# Reading a nanobody's interface with a peroxiredoxin

The starting design is a 121-residue nanobody (VHH) modelled against a thioredoxin-dependent peroxiredoxin. It sits across a patch of loops and helices, touching it with all three CDR loops and part of its framework.

Target sequence: MTLTIEKPAPAFSKTAVVNGEFKTVSLSDYKGQWVLLGFFPMAFTFVCPTEIIAYSQAAKKFAEKNCKILFASTDSEYDLLAWTNVSRADGGLGSLDIPLIADRNHSLSKDYGVLIPEEGIDFRGIFLIDPKGNLRQITINDLPVGRSVDESLRLLEAFQFTDKYGEVCPANWHPGADTIVPEVDGSKKYFSKHP

Starting design: QVQLVESGGALVQPGGSLRLSCAASGFTDYTLFNRWYRQAPGKEREWVAGIIPMINFKSYEDSVKGRFTISRDDARNTVYLQMNSLKPEDTAVYYCAKFVEDPVRPIPTYWGQGTQVTVSS

Structure prediction before any mutation:
């Protein structure tokens, strides 16, 4: 499977833990919304809860931008549910505002290219999928380093801005910063301000 | 030399029982999960049962619930899968896996070589 930016993200339909219950979650459920699909190595580890808790705490910010956050691992739905039932102080997650997808047959992880073949766990991947179901951005970290919620939000806002206005976001852009009009004369306005 | 060795696979008739063993040697022992998987001919490997030692939590794939039991013997560093009321659909190579967290290196996993279970009349 080859992932291609600007092309349809791989479809899926998987059991997930949602508010303490098992539900089927499919990519097609989110047509008309942005989807941030994250992958993590497995439950009950050191780094994974720091990231998942941080994304869960930000879930309302993403929802205000019409973006749904989903996280997946190769753990069973039973292990993921157990993890949400263990307090943060005891190494668990506690309750979450985001679904946890159980990819215990590895098909989702293979399709998104994050499965570590001989270990049966995932690299730390994040995939930004637009409302038409097309893949717009990929981040994959090796196992020891967690991802940045702020960078995920920045990228979402930048893609939404360019989709709406047709202007480009330069290096280190944040909402409210100058953009570049993608024409020769329009671009000179930006470069004259930012030598 | 870190090894997992499965044993106990055999040919049995439907309705029969087997106990699989997964003996570990050479391990430094902070175990996150012990799990059993199986792979039938022409199929992908599938999760069967698991245990989270820290909270003594056991879970099973729906088709084996009530028939299979996972357990640990910490003194012998061995994990078991007791399989009762076996069906032809349970025919597969069974693998054990041990998942550990290494504070210096990415999370290592260890797999056994497998043991064949055949259920036929």
């Amino acid at each position: 499977m080859t992932l291609t930016i600007e092309k349809p993200a791989p479809a899926f339909s998987k059991t997930a833990v949602v508010n303490g219950e098992f539900k089927t979650v499919s990519l097609s459920d989110y047509k008309g919304q942005w989807v941030l699909l994250g992958f993590f190595p497995m439950a009950f580890t050191f780094v994974c809860p720091t990231e998942i808790i941080a994304y869960s705490q930000a879930a309302k910010k993403f929802a205000e931008k019409n973006c749904k956050i989903l996280f997946a691992s190769t753990d069973s739905e039973y292990d993921l549910l157990a993890w949400t039932n263990v307090s943060r102080a005891d190494g668990g997650l506690g309750s979450l505002d985001i679904p946890l997808i159980a990819d215990r047959n590895h098909s989702l992880s293979k399709d998104y290219g994050v499965l570590i073949p001989e270990e049966g766990i995932d690299f730390r991947g994040i995939f930004l999928i637009d409302p038409k179901g097309n893949l717009r951005q990929i981040t994959i970290n090796d196992l020891p380093v967690g991802r940045s919620v702020d960078e995920s939000l920045r990228l979402l806002e930048a893609f939404q801005f360019t989709d709406k206005y047709g202007e480009v976001c330069p290096a280190n852009w944040h909402p409210g910063a100058d953009t570049i009009v993608p024409e020769v004369d329009g671009s000179k306005k930006y470069f004259s301000k930012h030598p | 030399q870190v090894q997992l060795v499965e044993s106990g696979g055999a040919l049995v008739q439907p309705g029969g029982s087997l106990r699989l063993s997964c003996a570990a040697s050479g391990f430094t022992d902070y175990t996150l999960f012990n799990r059993w998987y199986r792979q039938a001919p022409g199929k992908e490997r599938e999760w069967v049962a698991g245990i989270i030692p820290m909270i003594n939590f056991k879970s099973y794939e729906d088709s084996v619930k009530g028939r299979f039991t996972i357990s640990r013997d910490d003194a012998r560093n061995t994990v078991y899968l007791q399989m009762n009321s076996l069906k032809p659909e349970d025919t597969a190579v069974y693998y054990c896996a041990k998942f550990v967290e290494d504070p210096v290196r990415p999370i290592p996993t260890y797999w056994g070589q497998g043991t064949q279970v055949t259920v036929s009349s």

Residues are numbered sequentially along each chain, not by an antibody scheme. The binder's CDR1 and CDR3 gather around the target's largely nonpolar loop from Pro41 to Phe46, and CDR3 also reaches the target's Glu119, Ile121 and Leu143. CDR2 covers the target's Phe44 and, with help from the framework, Tyr78.

All structures and outcomes here are computed, and none has been confirmed by experiment. Each step makes one change to the parent, meaning the best design so far.

## Step 1: Position 32

With isoleucine in place of Leu32 in CDR1, does the binder hold the target any differently?

Result: Yes, it is predicted to hold on better. Leucine rests against the target's Met42, while isoleucine keeps that contact and adds Phe44 and Thr45. The two are equal in size, so branching nearer the backbone probably suits the shape of this loop. The variant becomes the parent.

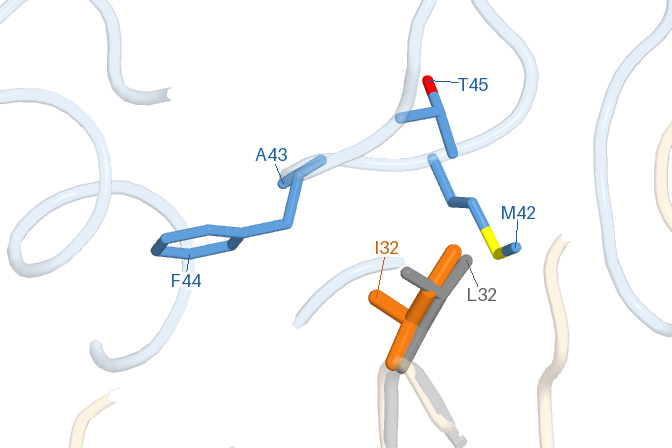
Isoleucine (orange) in place of Leu32 (gray), with the target's Met42, Ala43, Phe44 and Thr45 in blue. Throughout, dashed lines are the polar contacts of just the one model drawn; some don't hold up in repeat predictions, and the text doesn't count them.

## Step 2: Position 109

Serine in place of Thr109, in CDR3, makes a better binder: agree or disagree?

Result: Disagree; predicted binding is far worse. In the parent, threonine hydrogen-bonds to the target's Glu119 and lies against both Glu119 and Ile121. Serine keeps the hydroxyl but lacks the methyl group, which may supply packing or steady the local backbone. The variant cannot be placed reliably on the target, so that reading is tentative, and Thr109 stays.

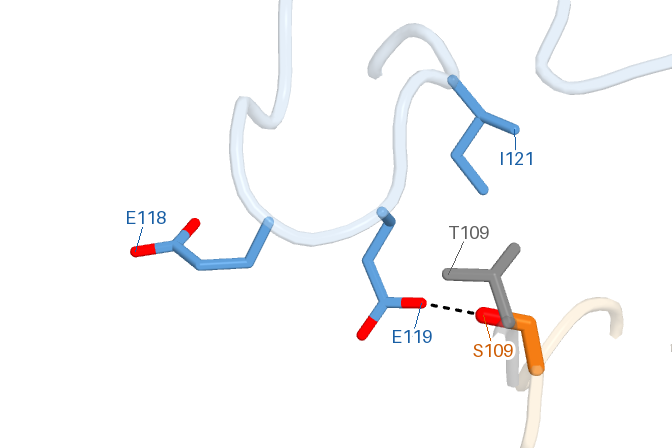
Serine in place of Thr109, with the target's Glu118, Glu119 and Ile121.

## Step 3: Position 32

Does arginine in place of Ile32 help or hurt binding?

Result: It hurts badly in the prediction, which yields no trustworthy arrangement of the complex. Isoleucine nestles among the target's Met42, Phe44 and Thr45, where a long, charged side chain would probably lack both room and a partner for its charge. The parent keeps Ile32.

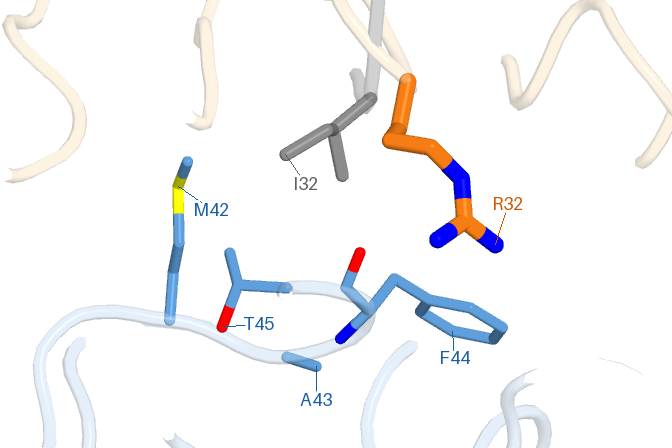
Arginine in place of Ile32, overlaid on the parent's pose, with the target's Met42, Ala43, Phe44 and Thr45.

## Step 4: Position 108

Does arginine in place of Pro108, in CDR3, give a stronger binder or a weaker one?

Result: A stronger one, as modelled. Proline only grazes the target's Glu119, arginine finds no lasting contact, and the neighbouring binder residue Thr109 loses a backbone hydrogen bond to Glu119. The contacts therefore do not explain the gain. A positive charge near the target's acidic Glu118 and Glu119 might help, as might a less constrained backbone. Arg108 is carried forward.

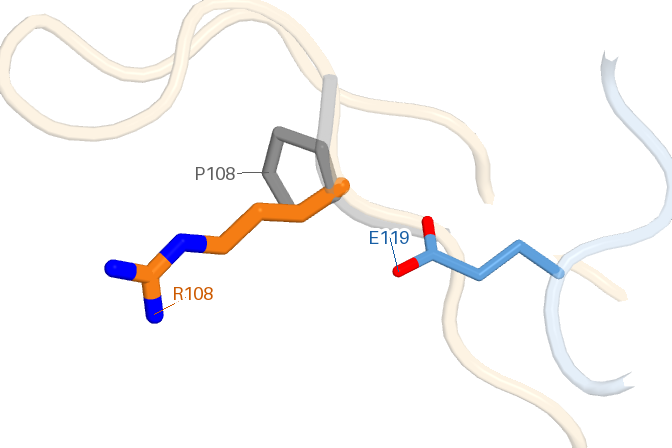
Arginine in place of Pro108, with the target's Glu119.

## Step 5: Position 99

Where does isoleucine in place of Phe99, in CDR3, land relative to the parent?

Result: Far below it in predicted binding. Phenylalanine spans the target's Met42 and Ile121, whereas isoleucine reaches only Met42. Elsewhere in the binder, Ile32 loses touch with the target's Thr45, although Thr109 recovers its backbone hydrogen bond. Being nonpolar seems insufficient here without the ring's reach, and Phe99 stays.

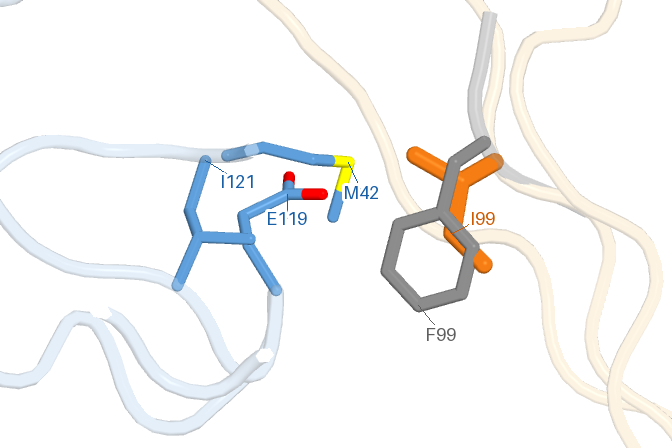
Isoleucine in place of Phe99, with the target's Met42, Glu119 and Ile121.

## Step 6: Position 109

How does binding fare with histidine in place of Thr109?

Result: It is predicted to weaken sharply. Threonine touches the target's Glu119 and hydrogen-bonds to its backbone. Histidine bonds to the backbone of Glu118 instead and touches both glutamates. Its ring may be too bulky to let CDR3 settle as before, despite the added contact. The change is dropped.

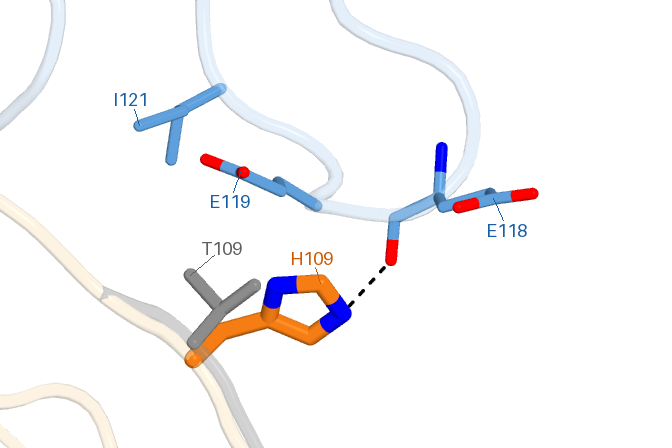
Histidine in place of Thr109, with the target's Glu118, Glu119 and Ile121.

## Step 7: Position 59

With valine in place of Ser59 in CDR2, does the binder's grip change?

Result: Not really; the computed grip is much as before. Both side chains lean on the target's Tyr78, so the hydroxyl appears dispensable. The binder's Phe57 and Lys65 lose their contacts with Tyr78, and its Ile52 parts from the target's Asp79, at no clear net cost. The parent retains Ser59.

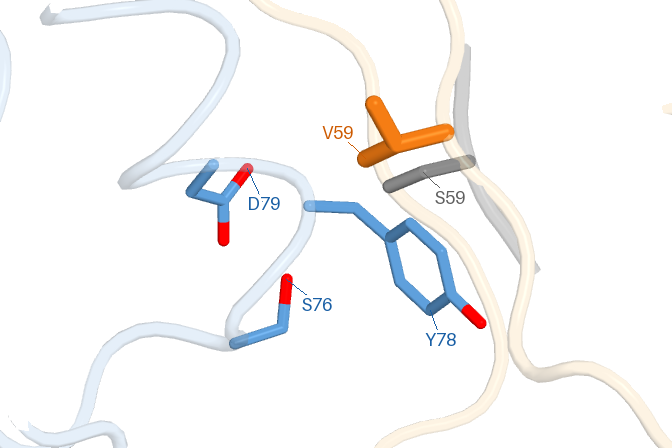
Valine in place of Ser59, with the target's Ser76, Tyr78 and Asp79.

## Step 8: Position 101

Aspartate in place of Glu101, in CDR3, improves on the parent: agree or disagree?

Result: Disagree; the two are predicted to bind about equally. The shorter acid still meets the target's Thr45 and Phe46 and hydrogen-bonds to the Phe46 backbone, which likely explains the tie. The binder's Thr109 meanwhile trades a hydrogen bond to the target's Glu119 for contact with Ile121. Glu101 stays.

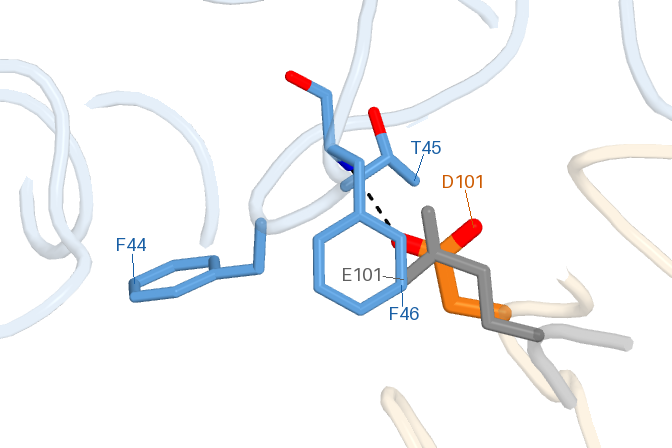
Aspartate in place of Glu101, with the target's Phe44, Thr45 and Phe46.

## Step 9: Position 33

Is tyrosine in place of Phe33, in CDR1, a help or a hindrance?

Result: A hindrance to predicted binding. Phenylalanine lies against the target's Met42, Ala43, Phe44 and Asp79. Tyrosine gains hydrogen bonds to Asp75 and the Ala43 backbone but loses the packing against Ala43 and Phe44. A hydroxyl must shed water to enter an interface, and the new bonds may not repay that cost and the altered fit. The parent is unchanged.

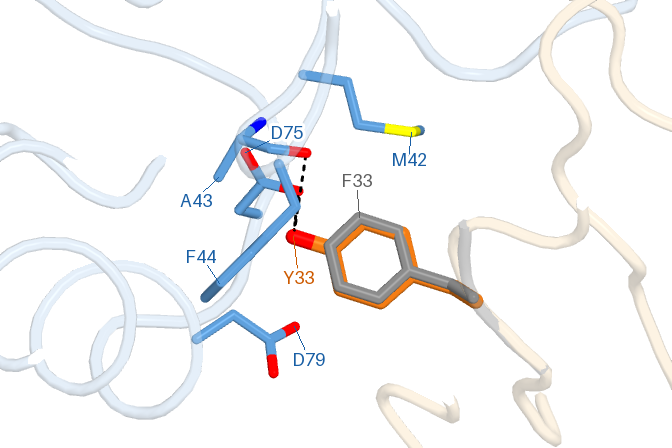
Tyrosine in place of Phe33, with the target's Met42, Ala43, Phe44, Asp75 and Asp79.

## Step 10: Position 57

Which describes the binder with tyrosine in place of Phe57 in CDR2: stronger or weaker?

Result: Neither; it is expected to bind equivalently. Either ring rests on the target's helical residues Tyr78 and Ala82, and the hydroxyl gains no hydrogen bond to the target, suggesting that the shared ring does the work. The binder's Thr109 makes the same trade as in step 8. Phe57 is kept.

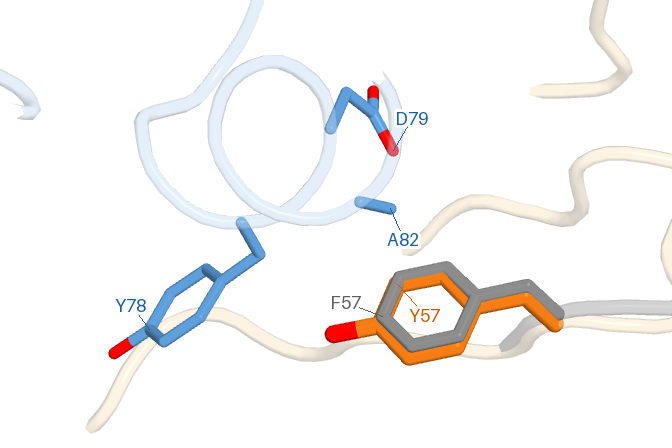
Tyrosine in place of Phe57, with the target's Tyr78, Asp79 and Ala82.

## Step 11: Position 106

Where does valine in place of Pro106, in CDR3, stand against the parent?

Result: Above it in predicted binding. Valine keeps proline's contacts with the target's Leu143 and Pro144 and also reaches Val47. The binder's Glu101 slips off the target's Thr45, and Thr109 again exchanges its hydrogen bond for contact with Ile121. Either fuller nonpolar packing or release from proline's rigid ring could account for the gain. Val106 joins the parent.

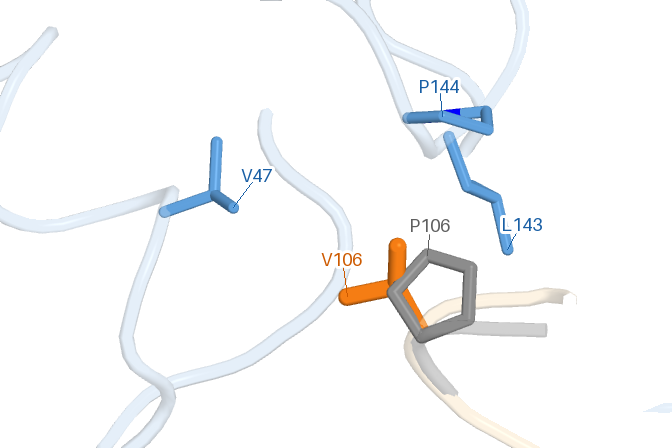
Valine in place of Pro106, with the target's Val47, Leu143 and Pro144.

## Step 12: Position 106

What becomes of binding with alanine in place of Val106?

Result: It is predicted to remain essentially intact. Alanine touches only the target's Leu143, giving up Val47 and Pro144, while the binder's Thr109 gains a hydrogen bond to Glu119. This suggests that the previous gain may owe more to removing proline than to valine's extra reach. Val106 stays.

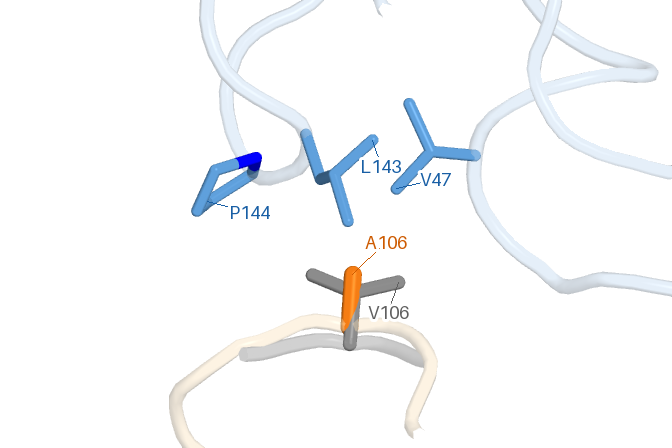
Alanine in place of Val106, with the target's Val47, Leu143 and Pro144.

## Step 13: Position 33

With threonine in place of Phe33, does the binder hold on any differently?

Result: Not appreciably, as modelled. Threonine merely brushes the target's Met42 and gives up the ring's other contacts, so local packing does not explain the tie. The binder's Thr109 leaves the target's Ile121 but gains hydrogen bonds to Glu119, which might compensate. Apparently this site tolerates a small side chain better than a ring lengthened by a hydroxyl. The parent keeps Phe33.

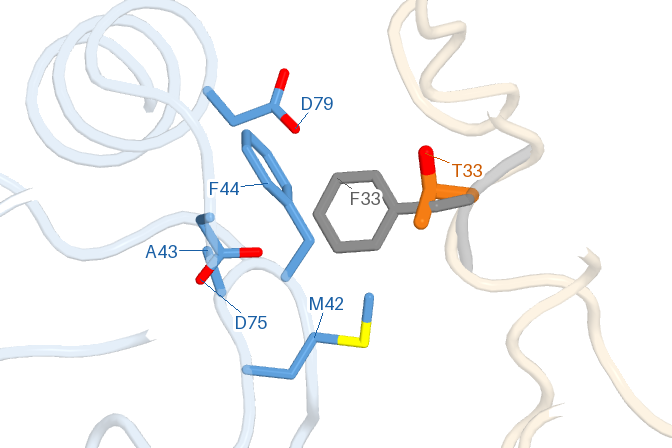
Threonine in place of Phe33, with the target's Met42, Ala43, Phe44, Asp75 and Asp79.

## Step 14: Position 54

Isoleucine in place of Met54, in CDR2, gives a better binder: agree or disagree?

Result: Disagree; computed binding is about equal. Methionine lies against the target's Phe44 and Gly91, while the shorter isoleucine only skims Phe44 and Asp90. Close packing here seems to contribute little. Met54 remains.

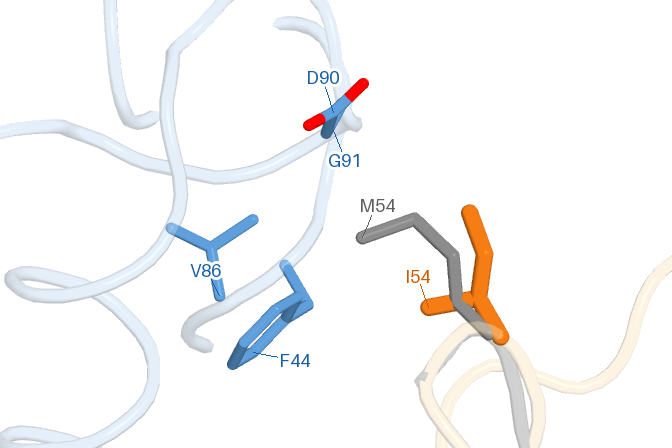
Isoleucine in place of Met54, with the target's Phe44, Val86, Asp90 and Gly91.

## Step 15: Position 109

Does tyrosine in place of Thr109 help binding or harm it?

Result: It harms predicted binding. In this parent, threonine sits against the target's Glu119 and Ile121. Tyrosine loses Ile121 and, like histidine, touches Glu118 and Glu119 while hydrogen-bonding to the Glu118 backbone. With serine and both rings falling short, a compact, branched shape is the likeliest requirement. Thr109 stays.

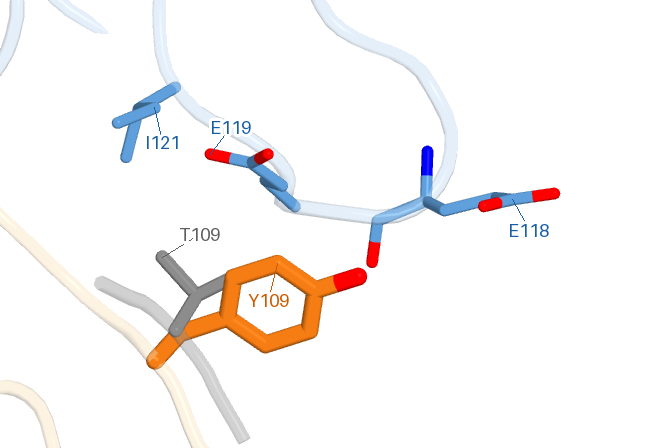
Tyrosine in place of Thr109, with the target's Glu118, Glu119 and Ile121.

## The best design

The variant from step 11 finishes on top, with isoleucine in place of Leu32, valine in place of Pro106 and arginine in place of Pro108. It is predicted to bind far better than the starting design, and its interface is modelled with confidence.

Final design: QVQLVESGGALVQPGGSLRLSCAASGFTDYTIFNRWYRQAPGKEREWVAGIIPMINFKSYEDSVKGRFTISRDDARNTVYLQMNSLKPEDTAVYYCAKFVEDPVRVIRTYWGQGTQVTVSS

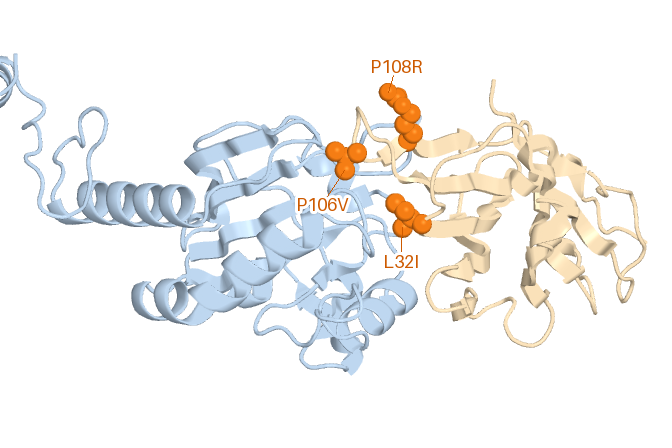
The whole final complex, with the target in pale blue, the binder in pale orange and the side chains that differ from the start as orange spheres.

## What this target wants from a binder

The predictions favor well-fitted nonpolar side chains around the target's Met42, Phe44 and Ile121. On the binder, that means isoleucine at 32 and a phenylalanine ring at 99, alongside threonine at 109, whose shape appears to matter more than any one hydrogen bond. They also favor replacing the CDR3 prolines at 106 and 108, with a small nonpolar residue at the first and arginine at the second.

Other contacts appear in both the starting and final models but go untested. The binder's Arg35 forms salt bridges with the target's Asp75 and Asp79, and its Glu44 pairs with the target's Lys110. Its Trp47 lies against the target's Tyr78, and its Ile107 spans the Met42 loop and Ile121.

Binder positions 54, 57, 59 and 101 each accept the one alternative tried, as 33 accepts threonine. The predictions argue against arginine at 32, tyrosine at 33, isoleucine at 99, and serine or a bulky ring at 109, even where the change brings a new hydrogen bond.